A lysine on a helix of the bacterial antibiotic biosynthesis monooxygenase stood in the middle of the site, its charge flanked by hydrophobic side chains and a neighbouring strand. This enzyme was the target for a series of nanobody variants. All structures and effects were computed, and none was measured by experiment.

Target sequence: MIVRISEIEVYPEYLEEYLKFAVEVAEDSVQKESGVVSIYPMMLISDNHQIRILEIYENQEAYKNHIASKHFQKYKQGTLHMVKSLNLVDTYQLSEENFKRIFKKSKSIK

Starting nanobody: QLQLVESGGGLVQAGGSLRLSCTASGWFDAMGWFRQGPGKEREFVASILGRGGRTNYADSVKGRFTISRDNAKNTLYLQMNSLKSEDTAVYYCAAVVDTSKDVLTKPSDYWYWGKGTRVTVSS

Co-folded model of the target and the binder:
Amino acid sequence: MIVRISEIEVYPEYLEEYLKFAVEVAEDSVQKESGVVSIYPMMLISDNHQIRILEIYENQEAYKNHIASKHFQKYKQGTLHMVKSLNLVDTYQLSEENFKRIFKKSKSIK
Amino acid sequence: QLQLVESGGGLVQAGGSLRLSCTASGWFDAMGWFRQGPGKEREFVASILGRGGRTNYADSVKGRFTISRDNAKNTLYLQMNSLKSEDTAVYYCAAVVDTSKDVLTKPSDYWYWGKGTRVTVSS
């Protein structure tokens, strides 16, 4: 299992547009790719131009398929000029058993 | 799948010039050239970042080789001037889709590789 945090700073003039791309790629990835467990975009309360994305993939093959996908390539190419800085923080899960007990599918809420 | 295809290799006399190309099937945050001479390990030649265009070169090629990239064509280039017999090698295009590294000089920094194009420099 691959667990990663993307740290992204967005130029102020592109924030609204960037958020549309980020939400779209997150939804497309989880819906279209069984190997994408989570792509969860978040914004710092203290600085709304600082984005954090929690990324979880089943394995390296799932990650490779994700970065080659049309929806990821659309996101990446479409947001290149919006991103001031990018930092990819590799992590590993503390316990595989813990993950199975805490991650649940959300219920539909309108 | 994402692919890299090199071209432009060939036979050239010492002191001559040659331009290598590598066509990519998608976006890569970083691309580079490596080479492997007869009986040698694969060695770093040059790298270029997609954002900002920052380049890095091996000391053995500085001032003679120029890496560049055309993002509209998804194509990487290596202009090789003042070629020496020591430059004889198979040249490999390498790339990584998603990275925050600024300096990528190791083969392990790259996930995608072309099949290579041979350059022979005759004396």

In the starting model that lysine, K76, formed salt bridges with binder residues D29 and D98. The binder's L2, W27, V97 and W111 lay against the helical part of the site, while its R51 and S100 met the stretch from V83 to L88. Each candidate carried one edit and was compared with the parent sequence, the best design up to that point.

The first candidate, R51Y, replaced an arginine that rested on target V83 and hydrogen-bonded to the backbone of V83 and K84. The variant was predicted to lose affinity and was set aside. No reliable pose emerged, so loss of those hydrogen bonds was only a possible explanation.

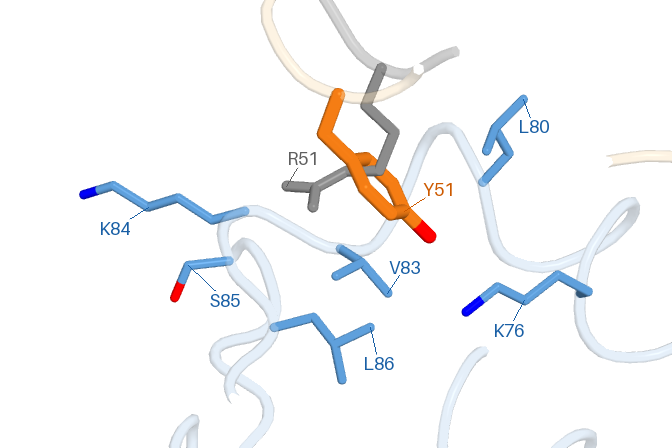
R51Y, with the old side chain gray, the new one orange, and target K76, L80 and V83 to L86 blue. Dashes in these pictures mark polar contacts in a single prediction; the description keeps to bonds found in a majority of the models.

S100W changed a serine that lay against target N87 and L88 and hydrogen-bonded to the L88 backbone. Predicted affinity following the edit turned out far lower. The complex could not be modelled with confidence; an indole may have been too bulky so close to the strand.

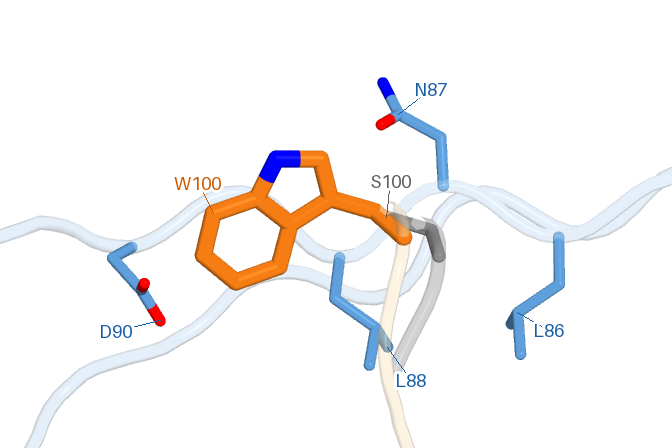
S100W laid onto the parent's pose, beside target L86, N87, L88 and D90.

D98Q neutralized an aspartate that formed salt bridges with target R4 and K76 and touched L88. The edit seemed to enhance the modelled affinity, and it entered the parent sequence. Glutamine hydrogen-bonded to K76 and packed against both L86 and L88. A neutral amide was perhaps easier to bury beside these leucines, enough to outweigh the lost salt bridges.

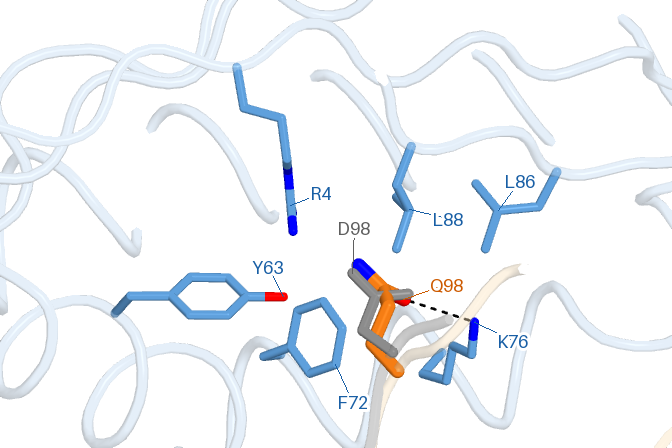
D98Q among target R4, Y63, F72, K76, L86 and L88.

G50L added a side chain where glycine had made no lasting contact with the target. This variant was predicted to gain affinity and became the parent sequence. The leucine reached target L80, and covering that hydrophobic side chain was the likely source of the gain.

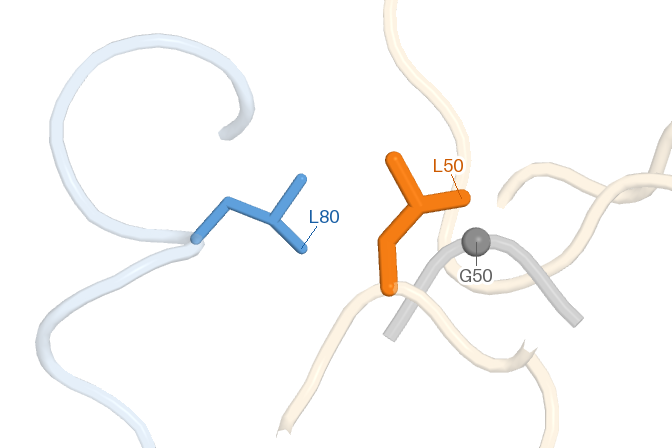
G50L beside target L80.

G26Q replaced a glycine that only grazed target Q73. Computed affinity turned out much lower. Although glutamine hydrogen-bonded to the backbone of target I67 and leaned on Q73, binder L2 lost its own contact with Q73. The added side chain may have displaced L2 or strained a loop that relied on glycine's flexibility.

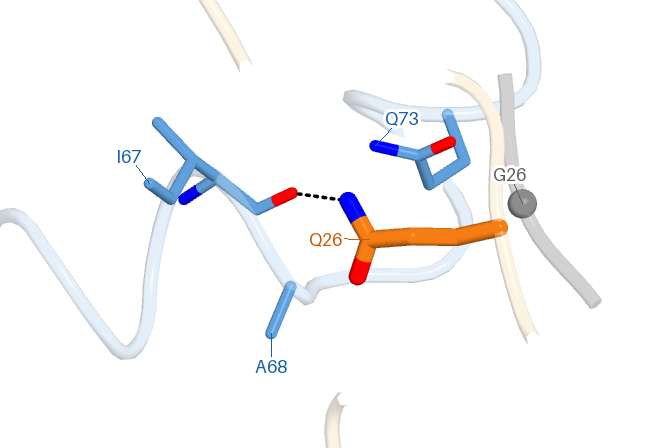
G26Q with target I67, A68 and Q73.

R51Y was tried again, now alongside Q98 and L50, in a parent whose arginine simply rested on target V83. It seemed to diminish predicted affinity sharply. Tyrosine hydrogen-bonded to target K76 and touched V83 and L86, and binder N71 met target L80. These added contacts did not explain the loss.

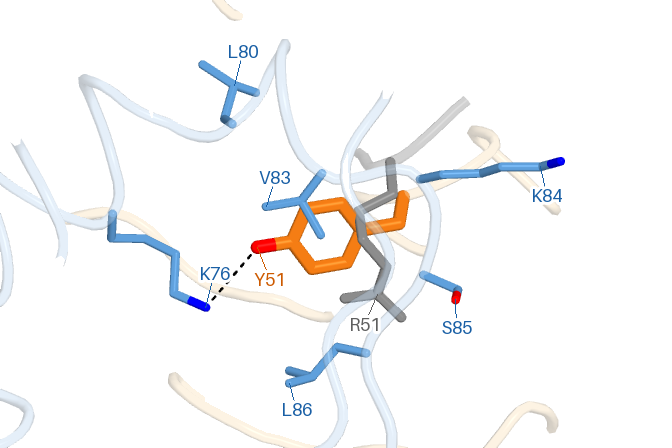
R51Y in the updated parent, near target K76, L80, V83 and L86.

W111V shrank a tryptophan that lay across target Y63, K64 and I67. The variant was expected to keep about the same affinity and was not adopted. Valine made no persistent target contact, while binder R51 gained one with target K84. Either the tryptophan contributed little, or the adjustment elsewhere offset its removal.

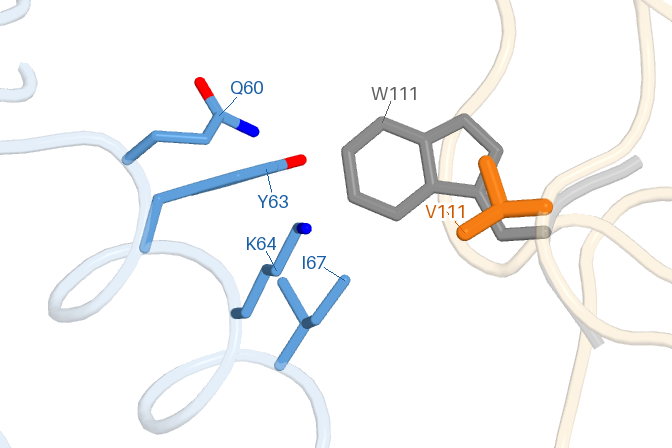
W111V facing target Q60, Y63, K64 and I67.

F28L altered a phenylalanine that only brushed target K76 and L80. Modelled affinity following the edit was far lower. Leucine brushed the same residues, but binder L2 came away from target A68 and Q73. The ring probably supported the shape of the binder's own loop, a role that needs little direct contact with the target.

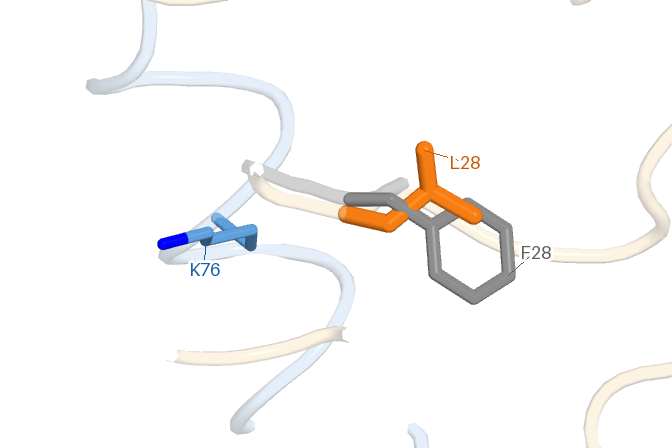
F28L near target K76.

W27F exchanged a tryptophan that packed against target K76 and Q77 and made a backbone hydrogen bond to Q73. It seemed to leave predicted affinity intact, and the parent sequence stood. Phenylalanine preserved these contacts, although binder R51 drew near the like charge of K76. A smaller aromatic ring apparently sufficed.

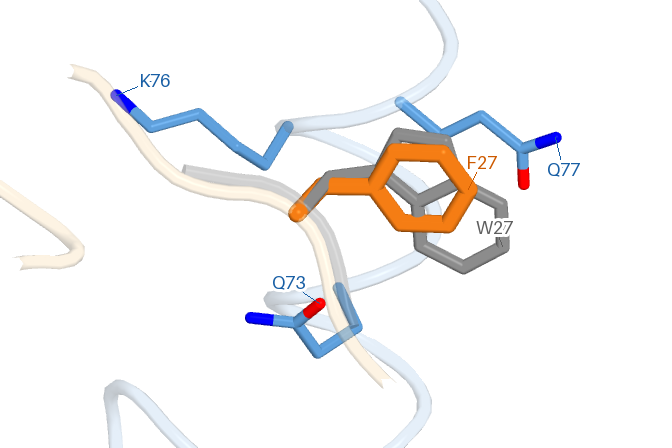
W27F against target Q73, K76 and Q77.

R51T put a short, branched residue in place of the arginine lying on target V83. The variant was predicted to lose affinity. Threonine touched target L80 instead. Taken with the tyrosine candidates, this suggested that the position suited a long, flexible side chain, though a role for the charge could not be excluded.

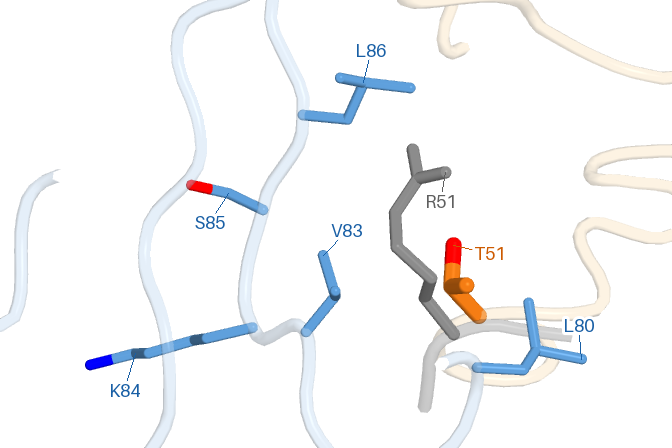
R51T with target L80 and V83 to L86.

G26Y placed an aromatic ring at the glycine that skimmed target Q73. Computed affinity turned out lower. Tyrosine settled on target A68 and Q73, the very residues with which binder L2 lost contact. Like glutamine, it appeared to make its contacts at the expense of L2.

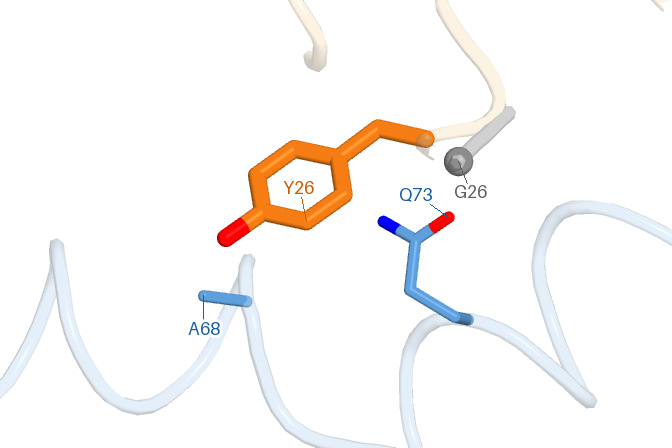
G26Y beside target A68 and Q73.

S100D introduced a negative charge at the serine, which in this parent only hydrogen-bonded to the backbone of target L88. The edit seemed to enhance predicted affinity and joined D98Q and G50L in the parent sequence. Aspartate kept the bond and packed against N87 and L88, while binder R51 moved close to target K76. A compact polar group slightly larger than serine probably fitted the strand more snugly.

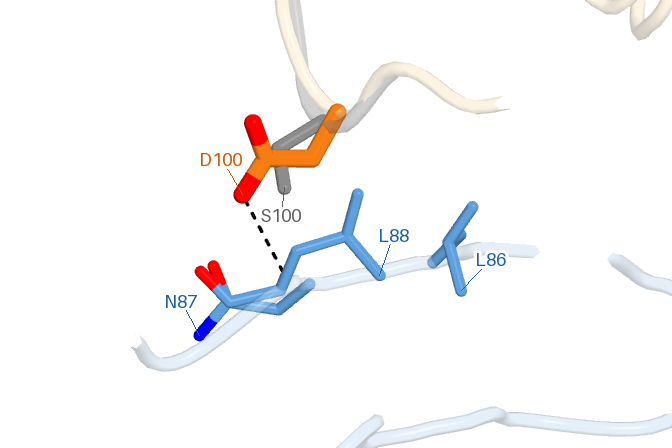
S100D along target L86, N87 and L88.

V97I enlarged a valine seated on target I67 and F72. The variant was predicted to keep roughly the parent's affinity and was not carried forward. Isoleucine also reached target A68, and binder Q98 traded its contact with target F72 for one with L88. The patch seemed to accommodate an extra carbon without rewarding it.

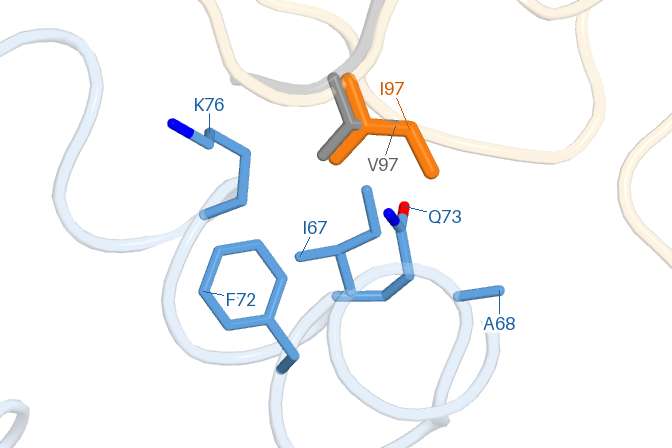
V97I among target I67, A68, F72, Q73 and K76.

F28K put a charge in place of the phenylalanine, now in only glancing contact with target L80. Predicted affinity turned out far lower, and the model gave no dependable pose. Like the leucine result, this was consistent with a structural role for the ring within the binder.

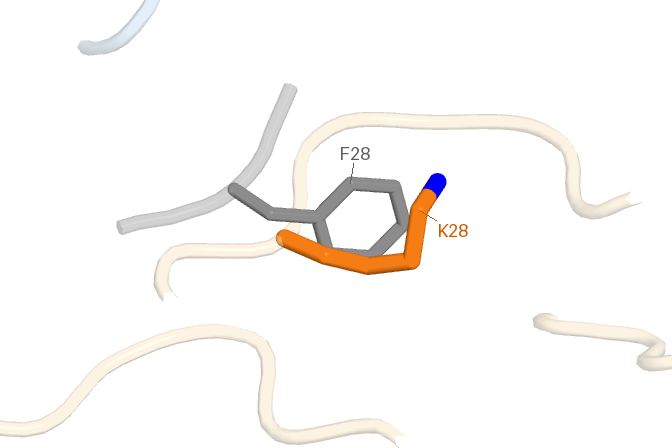
F28K, with no target residue near enough to be drawn.

D100V replaced the aspartate that lay against target N87 and L88 and bonded to the L88 backbone. It seemed to diminish modelled affinity greatly. Valine touched L86, N87 and L88 but lost the hydrogen bond. New bonds from binder R51 to the target V83 backbone and from binder Q98 to target Y63 did not compensate, suggesting that the strand needed a polar partner here.

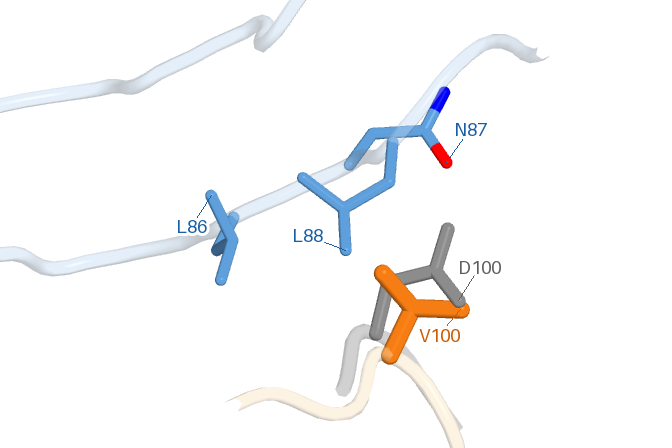
D100V next to target L86, N87 and L88.

Q98K changed the glutamine that touched target F72 and hydrogen-bonded to K76. This variant was predicted to lose a great deal of affinity. It could not be placed reliably, but repulsion was a plausible cause, since target R4 and K76 had both paired with the original aspartate at this position.

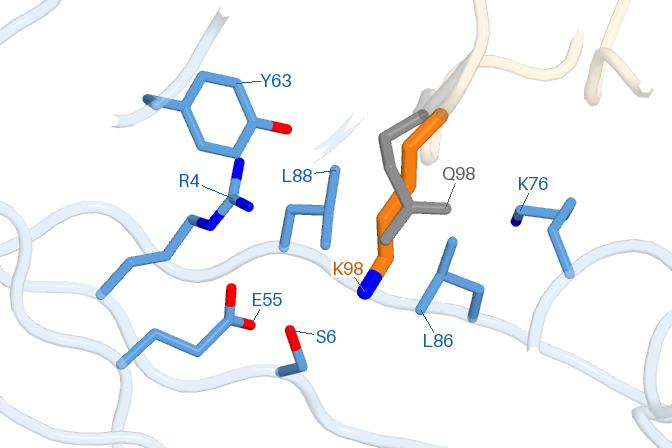
Q98K laid onto the parent's pose, among target R4, E55, Y63, K76, L86 and L88.

L50M substituted methionine for the leucine resting on target L80. Computed affinity turned out essentially unchanged, so leucine stayed. Methionine covered the same residue, and binder R51 picked up a contact with target L86. Either hydrophobic side chain appeared to serve.

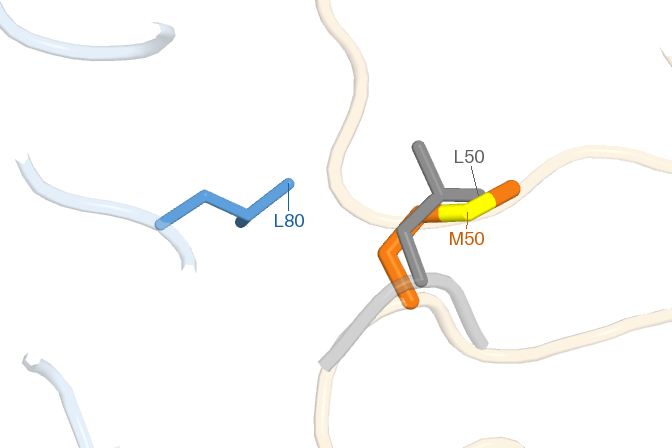
L50M against target L80.

W27Q replaced the tryptophan, which now hydrogen-bonded to target Q77 in addition to its packing on K76 and Q77 and its backbone bond to Q73. The edit seemed to diminish predicted affinity severely. Glutamine retained the packing and the backbone bond, but the Q77 bond disappeared and binder L50 left target L80. Since phenylalanine had been tolerated earlier, the missing aromatic face was a likelier cause than the missing bond.

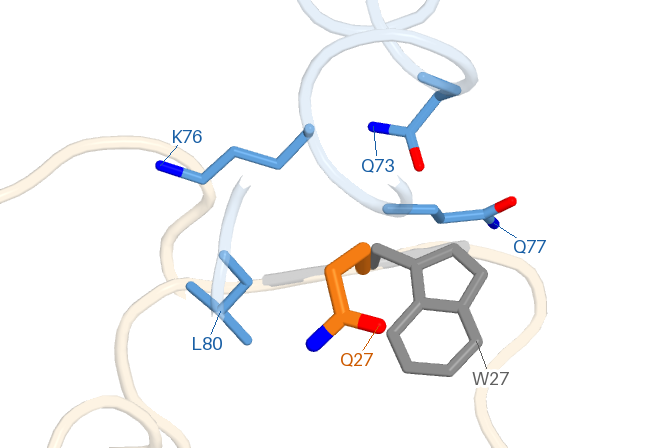
W27Q with target Q73, K76, Q77 and L80.

W27P put proline in place of the same tryptophan on target Q73, K76 and Q77. The variant was predicted to lose affinity. Proline still touched those residues but made neither hydrogen bond, and binder Q98 parted from target F72. Proline has no backbone NH and no aromatic ring, and either absence could have contributed.

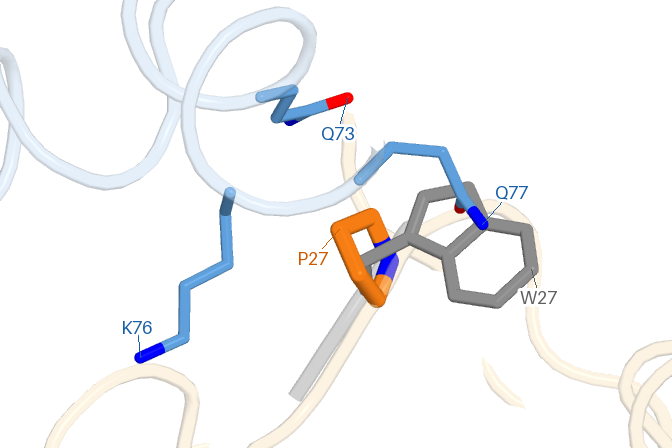
W27P beside target Q73, K76 and Q77.

The best design overall combined G50L, D98Q and S100D. It ranked far above the start in the predictions, and its interface was modelled with confidence.

Final nanobody: QLQLVESGGGLVQAGGSLRLSCTASGWFDAMGWFRQGPGKEREFVASILLRGGRTNYADSVKGRFTISRDNAKNTLYLQMNSLKSEDTAVYYCAAVVQTDKDVLTKPSDYWYWGKGTRVTVSS

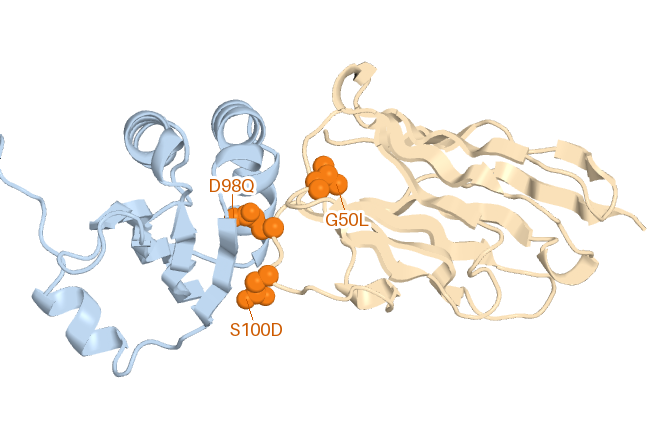
The whole final complex, with the target pale blue, the binder pale orange and the side chains that differ from the start as orange spheres.

The predictions favored a binder that surrounded target K76 with an aromatic ring at position 27, either tryptophan or phenylalanine, and a neutral amide at 98, alongside the salt bridge from D29, which was never varied. They favored hydrophobic cover on either side: leucine or methionine at 50 for target L80, and valine or isoleucine at 97 for target I67 and F72. Along the strand they preferred a small polar residue at 100, aspartate above serine, able to hydrogen-bond to the target L88 backbone. Arginine remained the best residue tried at 51, despite its nearness to K76, whereas the large ring at 111 appeared dispensable.

The predictions also favored keeping binder G26 and F28, although these scarcely met the target. They disfavored lysine at 98, bulky or nonpolar residues at 100, nonaromatic residues at 27, and tyrosine or threonine at 51. Added contacts were by themselves a poor guide to predicted affinity, particularly when they came at the cost of a hydrogen bond to the target's backbone or a neighbour's packing.